# Reading a Binding Site on Acyl Carrier Protein, Edit by Edit

Ser38 is the most distinctive residue of this site: in acyl carrier proteins, the serine of this Asp-Ser motif carries the phosphopantetheine arm that holds the growing acyl chain. The target is the acyl carrier protein of Desulfovibrio, possibly one domain of it. Around Ser38 lie acidic residues (Asp14, Asp37, Glu49, Asp50, Asp58) and nonpolar ones (Ile39, Phe41, Pro42, Ile45, Leu47, Met61). A binder here has to deal with both kinds.

The structures and binding outcomes below all come from computation; none has been measured in a laboratory.

Target, acyl carrier protein: MSVDIKALQQALKDAGIAPANGGEWLADVPLLRQGLDSIDFPAFIALLEDRFKVSISDAEMMRLRTLNDFAAFLDGKAG

Starting binder, 90 residues in three helices: NEYREIEERIRRILENPEFSEEDLEKIRQIIWLIFSAIKSFIKEKIEELRKRGIISPKEYREIVERAREFMIEVLKFVLEILEEKVRERQ

Structure prediction before any mutation:
């Protein structure tokens, strides 16, 4: 099952994290450049670990920049 | 808000560095250690709540806000160190 970008966008919305532009999170732009605070980034990682029942190492966390990155990573874990 | 203001000041110092490349790497490593600690803290709180059932969006926001308050104090300390180091170079 592939991870849907809308599911990731919904997870951010459920956590009360909104993009700086007031619209939707762009899938191919780094989250930190779209208004994600430095505290929101590790919080999002923890949320994903809980929701998808995966473990995201510190090294993996450092490489994940965009929602496309996260979706591809999570798809790999599910496969 | 206070967190975003402090974060912005730190980012500007790091983007327009008066630090050597070696200093910047050390600071970057410290920042990633702080990220790891915050993730661990939030994960621990999520695990505690999950044992009691499904975690609501409100509970997630409360955990994040507690972590944000802690991070503000840590970032203030980091900012003081960075600003003092800039003054020493003058």
């Amino acid at each position: 099952m592939s991870v849907d970008i809308k599911a990731l966008q919904q997870a951010l919305k459920d956590a009360g994290i909104a993009p700086a532009n007031g619209g939707e999170w762009l899938a191919d732009v780094p989250l930190l450049r779209q208004g994600l605070d430095s505290i929101d980034f590790p919080a999002f990682i923890a949320l994903l670990e809980d929701r998808f029942k995966v473990s995201i190492s510190d090294a993996e966390m450092m490489r994940l920049r965009t929602l496309n990155d996260f979706a591809a990573f999570l798809d790999g874990k599910a496969g | 808000n206070e967190y975003r203001e402090i974060e912005e000041r730190i980012r500007r110092i790091l983007e327009n560095p008066e630090f050597s490349e070696e200093d910047l790497e050390k600071i970057r490593q410290i920042i990633w250690l702080i990220f790891s600690a915050i993730k661990s803290f939030i994960k621990e709180k999520i695990e505690e709540l999950r044992k009691r059932g499904i975690i609501s969006p409100k509970e997630y926001r409360e955990i994040v806000e507690r972590a944000r308050e802690f991070m503000i104090e840590v970032l203030k300390f980091v900012l003081e160190i960075l600003e003092e180091k800039v003054r020493e170079r003058q």

Each design edits the running best, meaning the strongest predicted binder so far. The starting binder is the first running best, and the model gives it no reliable placement on the target, so its contacts are unknown.

## 1. E7D + F35V + I38M

Glu7 is on the binder's helix 1, and Phe35 and Ile38 are on helix 2. Their old contacts cannot be read. E7D keeps the negative charge on a shorter side chain, F35V swaps an aromatic ring for a small branched group, and I38M trades a branched side chain for a flexible one. How does the design compare with the start?

Result: Predicted binding is reduced, and the starting binder remains the running best. The new side chains have no dependable placement either, so the contacts cannot say which edit matters.

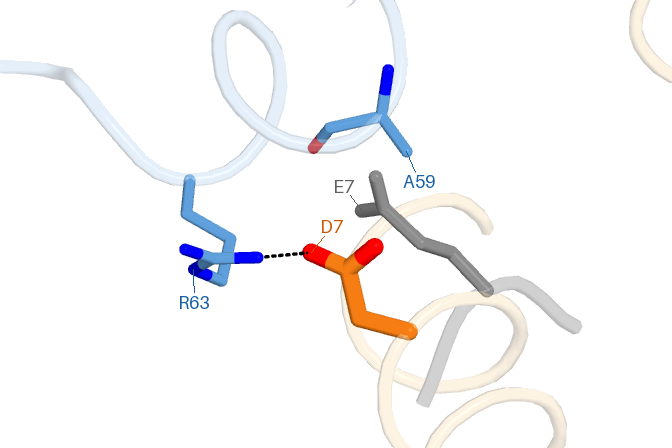
Close-up of E7D, with the old binder laid onto the new pose; the old side chain is gray, the new one orange, and the target's Ala59 and Arg63 blue. Dashes in these pictures mark polar contacts in a single prediction; only those that persist from model to model count as bonds in the text.

## 2. F35I + S36I + K85I

Phe35 and Ser36 are neighbors on helix 2, and Lys85 is far along helix 3. All three become isoleucine, and again no old contacts are known. What do three nonpolar, branched side chains do?

Result: Predicted binding is improved, and all three edits are carried forward. The model now places the binder with confidence: Ile35 rests against the target's Pro42 and Ile36 against Asp58, while Ile85 has no steady contact. Nonpolar surface on helix 2 probably suits Pro42, though the edits are not separated.

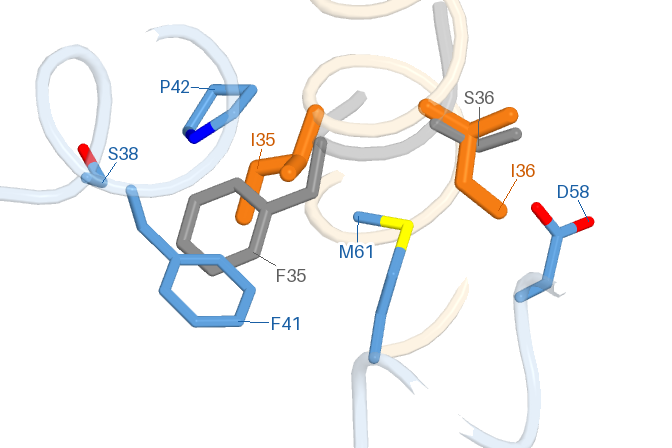
Close-up of F35I and S36I, with the target's Ser38, Phe41, Pro42, Asp58 and Met61.

## 3. K39F + R68K

In the running best, Lys39 on helix 2 lies against the target's Pro42, Ile45, Ala46, Glu49 and Met61, forms a salt bridge with Glu49 and hydrogen-bonds to the backbone of Ile56. Arg68 on helix 3 forms salt bridges with Asp37 and Asp40 and touches Ile39. K39F removes a charge; R68K keeps one. Does the design hold up?

Result: Predicted affinity decreases sharply, and the running best stays. The reliable placement is gone, so there are no new contacts to read. Loss of the positive charge facing Glu49 may contribute, but two edits changed together.

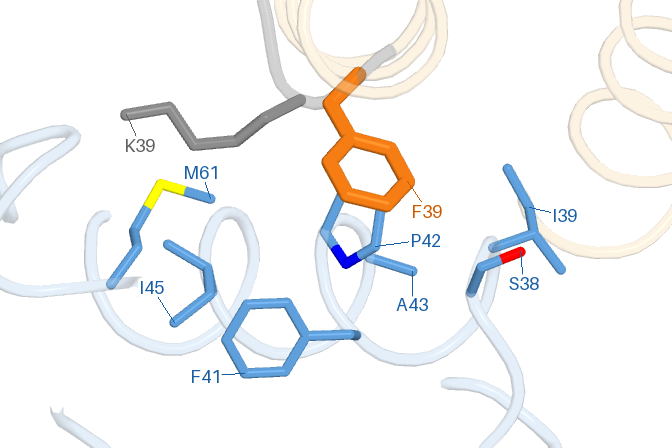
Close-up of K39F, with the variant laid onto the earlier design's pose, showing the target's Ser38, Ile39, Phe41, Pro42, Ala43, Ile45 and Met61.

## 4. K39F

Here K39F is made alone, and Arg68 is left in place. Lys39 starts with the same contacts as before: nonpolar neighbors, the salt bridge with Glu49 and the hydrogen bond to Ile56's backbone. What does this one edit do?

Result: The predicted effect is strongly negative, and the running best is unchanged. Confidence in the placement disappears again. K39F is therefore enough to cause a large loss by itself, plausibly because phenylalanine cannot replace lysine's charge or hydrogen bond.

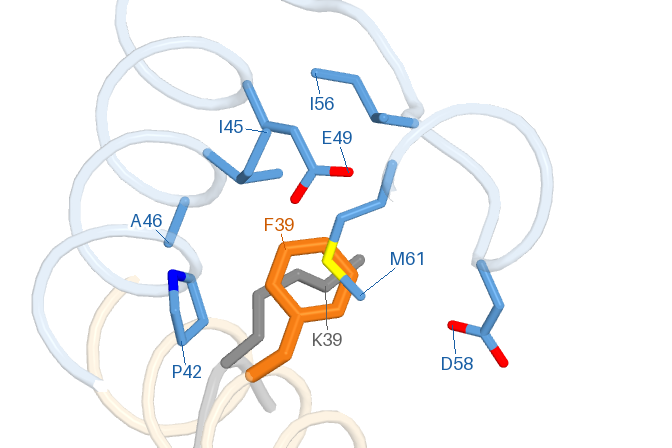
Close-up of K39F, with the target's Pro42, Ile45, Ala46, Glu49, Ile56, Asp58 and Met61.

## 5. K39R + I46N + R61F

K39R keeps the positive charge that meets Glu49. Ile46, also on helix 2, lies against the target's Ala46, Leu47 and Asp50, and I46N makes it polar. Arg61 on helix 3 touches Ala15 and Gly16, and R61F replaces its charge with a ring. Is a positive charge at position 39 sufficient here?

Result: This design is predicted to bind more weakly, so none of its edits is kept. No trustworthy placement remains to show the new contacts. Polar asparagine is a poor match for Ala46 and Leu47, which may be part of the cause, but the three edits cannot be told apart.

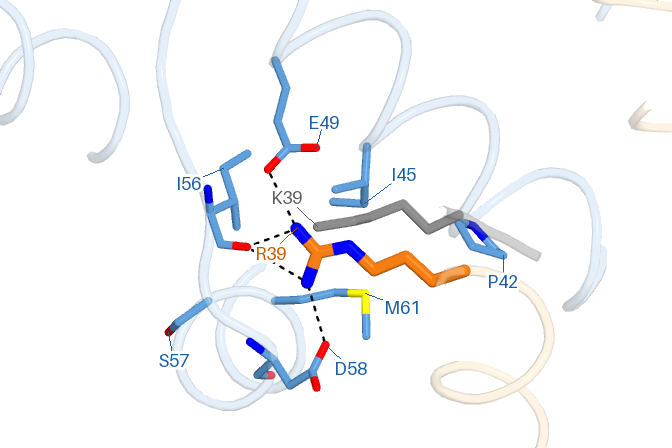
Close-up of K39R, with the target's Pro42, Ile45, Glu49, Ile56, Ser57, Asp58 and Met61.

## 6. P57M

Pro57 sits on helix 3 and makes only slight contact with the target's Asp14. P57M puts a longer, flexible, nonpolar side chain there. Does the extra reach help?

Result: Predicted binding is improved, and P57M joins the running best. Met57 now covers Asp14, Ala15 and Leu47. Elsewhere, Arg4 reaches Asp37, Ile36 reaches Met61 and Tyr60 reaches Ala15, while Tyr60 gives up a hydrogen bond to Asp50 and Arg61 leaves Gly16. As the only edit, P57M earns the credit, probably through added nonpolar contact.

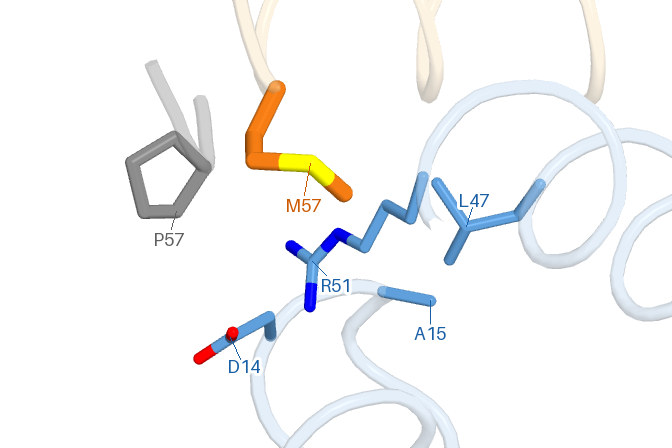
Close-up of P57M, with the target's Asp14, Ala15, Leu47 and Arg51.

## 7. Y3N + M57I

Tyr3 on helix 1 lies against the target's Asp37 and Ile39 and hydrogen-bonds to Ser38. Met57 covers Asp14, Ala15 and Leu47. Y3N puts a small polar group in place of the ring, and M57I shortens and branches the side chain. What happens to the prediction?

Result: Predicted binding is essentially unchanged, and the running best stays as it was. Asn3 keeps only a hydrogen bond, now to Asp37, and Ile57 touches only Asp14. Ile36 also leaves Met61, and Arg61 leaves Ala15. So many lost contacts would suggest a weaker design, and the contacts do not explain why it holds level.

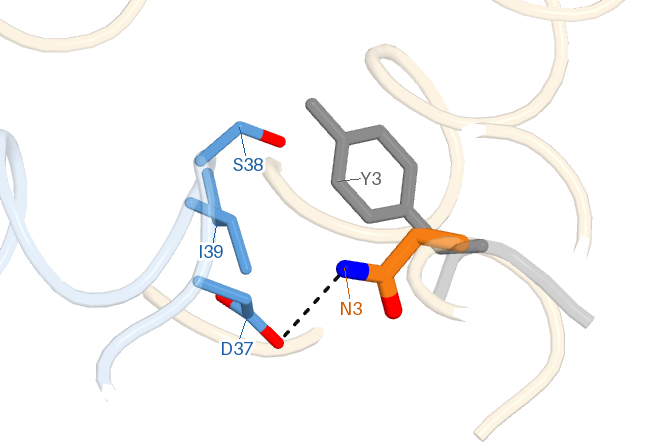
Close-up of Y3N, with the target's Asp37, Ser38 and Ile39.

## 8. Y3H + K39V + I42L

Tyr3 has the contacts just described. Lys39 touches Pro42, Ile45, Glu49 and Met61, with its salt bridge to Glu49 and hydrogen bond to Ile56's backbone. Ile42, on the same helix, lies against Ala43 and Ala46. The edits bring in histidine, valine and leucine. Can a purely nonpolar residue serve at position 39 in this setting?

Result: Predicted affinity decreases, and the running best is retained. His3 keeps all of Tyr3's contacts. Val39 still meets Pro42, Ile45 and Met61 but loses Glu49 and the hydrogen bond, and Leu42 keeps only Ala43. Arg4 also loses its salt bridge with Asp37. The missing charge pairs are a likely factor, though not an isolated one.

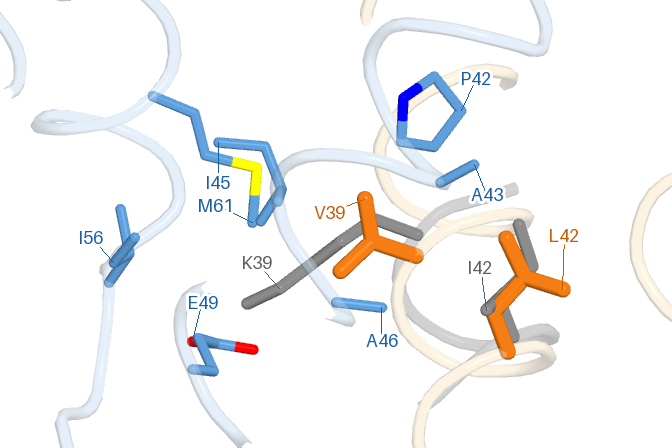
Close-up of K39V and I42L, with the target's Pro42, Ala43, Ile45, Ala46, Glu49, Ile56 and Met61.

## 9. Y3F + E7H + I55Y

Tyr3 still lies against Asp37 and Ile39 and hydrogen-bonds to Ser38. Glu7 hydrogen-bonds to both the side chain and the backbone of Ser38. Ile55, in the loop between helices 2 and 3, has no steady contact. Y3F removes only a hydroxyl, E7H removes a negative charge, and I55Y adds a polar ring. Which way does the prediction move?

Result: This design is predicted to bind much more tightly, and all three edits are carried forward. Phe3 keeps Asp37 and Ile39, His7 keeps one hydrogen bond to Ser38, and Tyr55 lightly touches Leu47 and Asp50. Arg50 now also lies against Asp50, but Arg4 loses its contacts with Asp37 and Gly35. Removing a negative charge close to Asp37 may help, yet the contacts do not account for so large a gain.

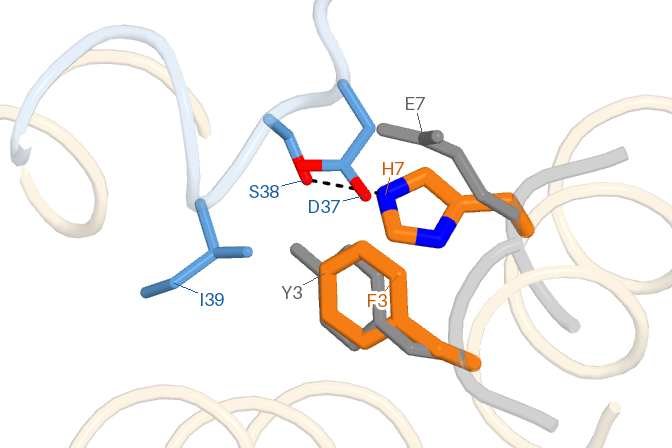
Close-up of Y3F and E7H, with the target's Asp37, Ser38 and Ile39.

## 10. K43N + R50K + M57K

Lys43 on helix 2 contacts Glu49 and forms a salt bridge with it. Arg50, at the end of that helix, pairs with the target's Asp50, close to the like-charged Lys53. Met57 covers Asp14, Ala15 and Leu47. The edits remove one charge, conserve another and add a third. Does a lysine facing Asp14 pay off?

Result: Predicted binding is greatly reduced, and the running best stays. Lys57 does form a salt bridge with Asp14, but Ala15 and Leu47 are left uncovered. Asn43 keeps only a hydrogen bond to Glu49, Lys50 keeps its salt bridge, and Ile46 loses Ala46 and Asp50. Lost nonpolar contact is a plausible cause, shared among three edits.

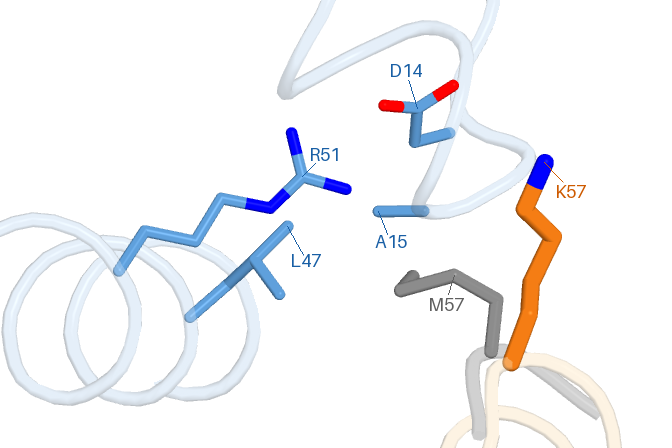
Close-up of M57K, with the target's Asp14, Ala15, Leu47 and Arg51.

## 11. M57L + M71Y

Met57 has its usual three neighbors, Asp14, Ala15 and Leu47. Met71, further along helix 3, lies against Ser38 and Ile39. M57L tries another nonpolar shape, and M71Y brings a ring with a hydroxyl. Does either swap shift the balance?

Result: The prediction barely moves, and neither edit is kept. Leu57 touches only Asp14, while Tyr71 keeps Ser38 and Ile39 and adds a hydrogen bond to Ser38. A loss at one position may offset a gain at the other, but the pair cannot settle that.

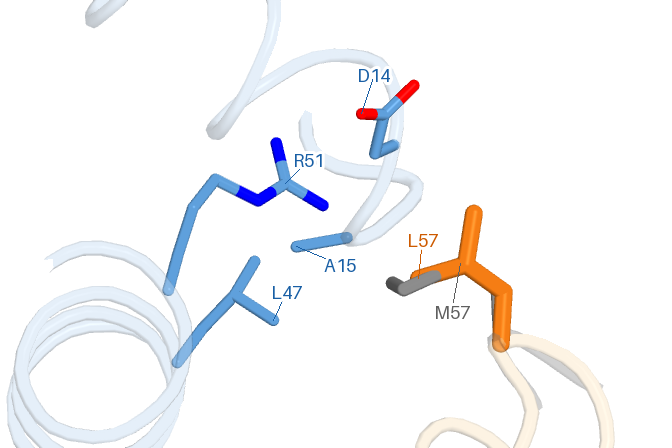
Close-up of M57L, with the target's Asp14, Ala15, Leu47 and Arg51.

## 12. K43Q + R68K

Lys43 contacts Glu49 and forms a salt bridge with it. Arg68 pairs with Asp37 and Asp40 and touches Ile39. K43Q gives up a charge, and R68K keeps one in a slimmer side chain. Can the interface spare these salt bridges?

Result: Predicted affinity increases, and both edits enter the running best. Gln43 only grazes Ala46 and Glu49, and Lys68 keeps Ile39 but neither salt bridge. Phe3 gains Ser38, while Ile38 loses Ile39. On paper the interface has given up more than it gained, so the contacts do not explain the improvement.

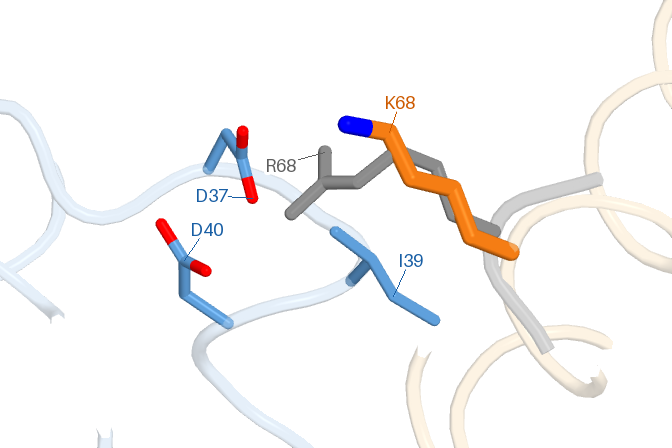
Close-up of R68K, with the target's Asp37, Ile39 and Asp40.

## 13. K39F + Y60F + R61K

Lys39 has its nonpolar neighbors, its salt bridge with Glu49 and its hydrogen bond to Ile56's backbone. Tyr60 on helix 3 lies against Ala15, Ala43 and Leu47 and hydrogen-bonds to Ala43's backbone. Arg61 hydrogen-bonds to Asp14's backbone. What follows when all three change?

Result: The predicted effect is strongly negative, and the running best is unchanged. This time the placement can be read. Phe39 touches Pro42, Ile45, Ala46, Glu49 and Met61, yet has no salt bridge or hydrogen bond. Phe60 keeps Ala43 and Leu47 without the hydrogen bond, and Lys61 touches only Ala15. Lost polar bonds are the likely common thread.

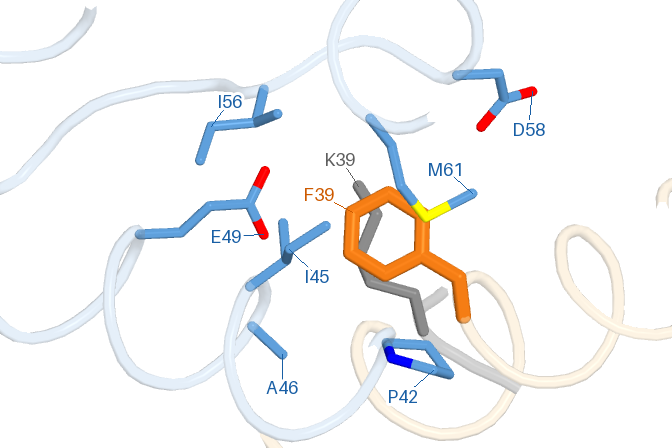
Close-up of K39F, with the target's Pro42, Ile45, Ala46, Glu49, Ile56, Asp58 and Met61.

## 14. I31L + I36V + Q43K

Ile31 on helix 2 has no steady contact, Ile36 lies against Asp58 and Met61, and Gln43 only grazes Ala46 and Glu49. The first two edits are small nonpolar swaps; Q43K restores the starting binder's lysine. Is the charge worth having back?

Result: Predicted binding is improved, and all three edits are carried forward. Lys43 regains its salt bridge with Glu49 and adds a hydrogen bond to Ser55. Val36 keeps only Asp58, Leu31 still touches nothing steadily, and Ile35 now reaches Ser38 and Phe41. The restored charge pair is a reasonable explanation, but not an isolated one.

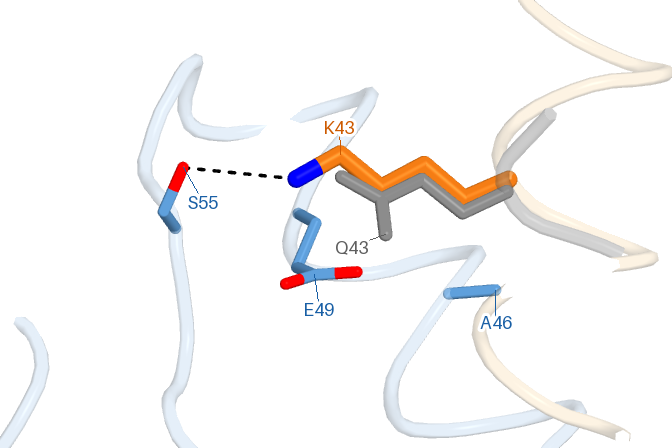
Close-up of Q43K, with the target's Ala46, Glu49 and Ser55.

## 15. M57I + R61F + M71K

All three positions are on helix 3. Met57 touches Asp14 and Leu47, Arg61 hydrogen-bonds to Asp14's backbone, and Met71 lies against Ser38 and Ile39. How well does the helix tolerate isoleucine, phenylalanine and lysine at these places?

Result: This design is predicted to bind far more weakly, and the running best stands. The model finds no dependable placement, so new contacts are unknown. R61F removes a charge and a hydrogen bond, and M71K puts a charge beside nonpolar Ile39; either could hurt.

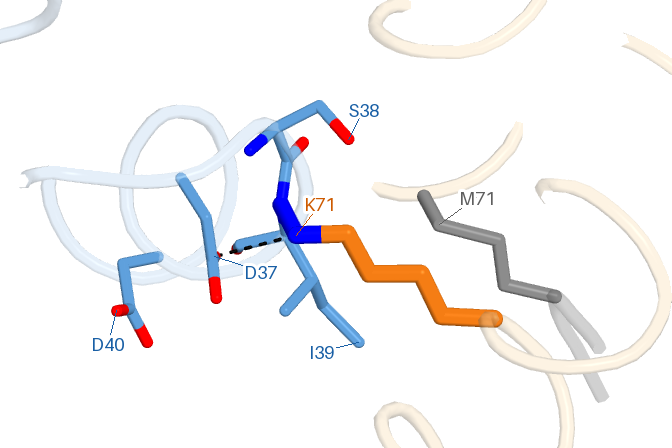
Close-up of M71K, with the target's Asp37, Ser38, Ile39 and Asp40.

## 16. F3V + I38V + I46E

Phe3 lies against Asp37, Ser38 and Ile39, Ile38 against Pro42, and Ile46 against Ala46 and Asp50. Two edits trim nonpolar side chains, and I46E introduces a negative charge. What does the model make of them?

Result: Predicted affinity decreases sharply, and no edit is kept. Val3 only brushes Ser38, Val38 keeps Pro42, and Glu46 sits near the like-charged Asp50 without touching Ala46. New hydrogen bonds from Asn1 to Asp37 and from Arg4 to Gly35's backbone do not compensate. Repulsion at Asp50 and the lost aromatic ring are both plausible causes.

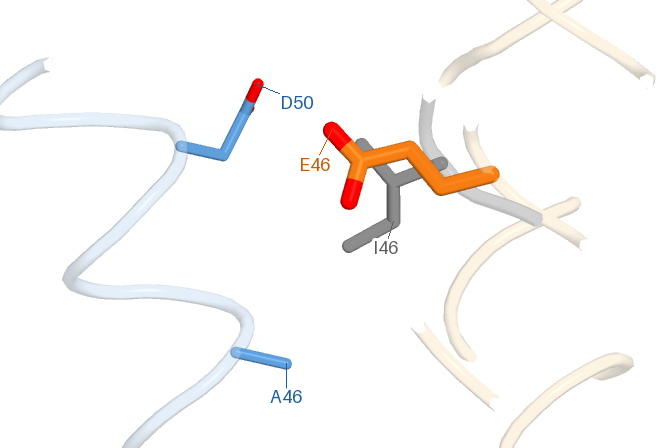
Close-up of I46E, with the target's Ala46 and Asp50.

## 17. F3M + K39Y

Phe3 has the same three neighbors, and Lys39 its full set of nonpolar contacts, salt bridge and hydrogen bond. F3M keeps a nonpolar side chain but drops the ring; K39Y offers a ring with a hydroxyl in place of the charge. Can these substitutes do the same work?

Result: Predicted binding is greatly reduced, and the running best remains. No reliable placement survives. Tyrosine, like phenylalanine, lacks the charge that pairs with Glu49, which probably matters; the share due to F3M is unknown.

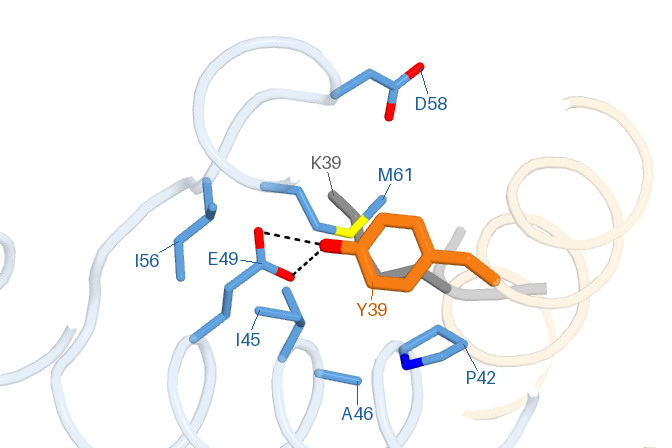
Close-up of K39Y, with the target's Pro42, Ile45, Ala46, Glu49, Ile56, Asp58 and Met61.

## 18. K43D + Y55W + Y60H

Lys43 pairs with Glu49 and hydrogen-bonds to Ser55. Tyr55 lightly touches Leu47 and Asp50. Tyr60 lies against Ala15, Ala43 and Leu47 and hydrogen-bonds to Ala43's backbone. K43D reverses a charge, while the other edits exchange one ring for another. Where does that leave the design?

Result: The predicted effect is strongly negative, and the running best is not replaced. With no trustworthy placement, the new contacts are unknown. An aspartate facing Glu49 would set like charges against each other, a probable but unisolated cause.

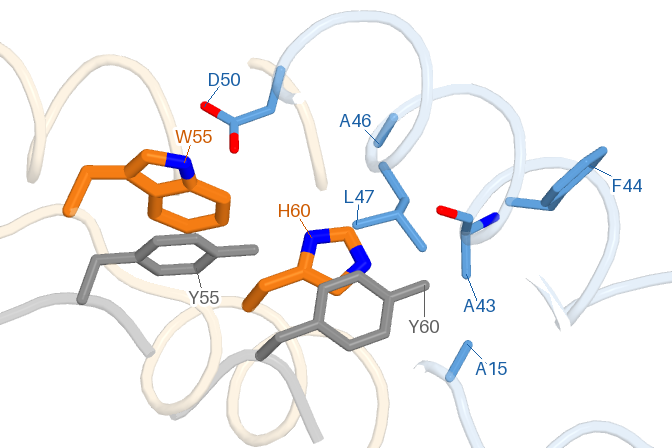
Close-up of Y60H and Y55W, with the target's Ala15, Ala43, Phe44, Ala46, Leu47 and Asp50.

## The overall best

The overall best is the design from section 14, predicted to bind far more tightly than the starting binder, with a confident interface.

Final binder: NEFREIHERIRRILENPEFSEEDLEKIRQILWLIIVAIKSFIKEKIEELRKRGIYSMKEYREIVERAKEFMIEVLKFVLEILEEIVRERQ

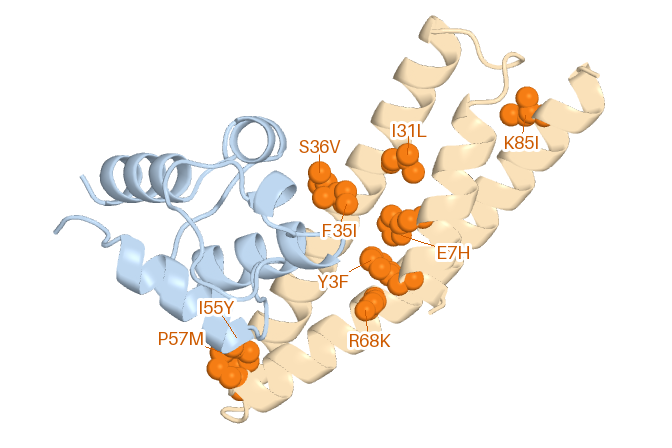
The whole final complex, with the target in pale blue, the binder in pale orange, and the side chains that differ from the start as orange spheres.

## What this target wants from a binder

The predictions favor a binder that matches the site's mixture of nonpolar patches and acidic residues. The clearest case is position 39 on helix 2, where they favor lysine: it lies along Pro42, Ile45 and Met61 while pairing with Glu49. Phenylalanine alone causes a large predicted loss, and arginine, valine and tyrosine appear only in weaker designs, alongside other edits.

At position 57 on helix 3, a nonpolar side chain with some reach is favored near Asp14 and Leu47. Methionine clearly improves on proline; leucine and isoleucine can hold level, while lysine appears only in a much weaker set.

Near Ser38 and Ile39, phenylalanine at position 3 belongs to the most improved set, and valine and methionine to much weaker ones. Methionine at 71 suits the same patch, and tyrosine may serve too.

Along helix 2, the predictions favor nonpolar residues at 35, 38, 42 and 46, against Phe41, Pro42, Ala43 and Ala46. Polar or acidic residues at 46 appear only in weaker designs. Lysine at 43 faces Glu49; glutamine is tolerated, while asparagine and aspartate come with large losses. Arginine at 50 pairs with Asp50. On helix 3, Tyr60 and Arg61 supply hydrogen bonds to backbone, and every set that changes them does worse.

What to avoid, on these predictions, is removing the charge at 39, placing negative charge near Glu49 or Asp50, or trading nonpolar cover for one more salt bridge. Apart from K39F and P57M, these lessons come from edits made together and remain tentative.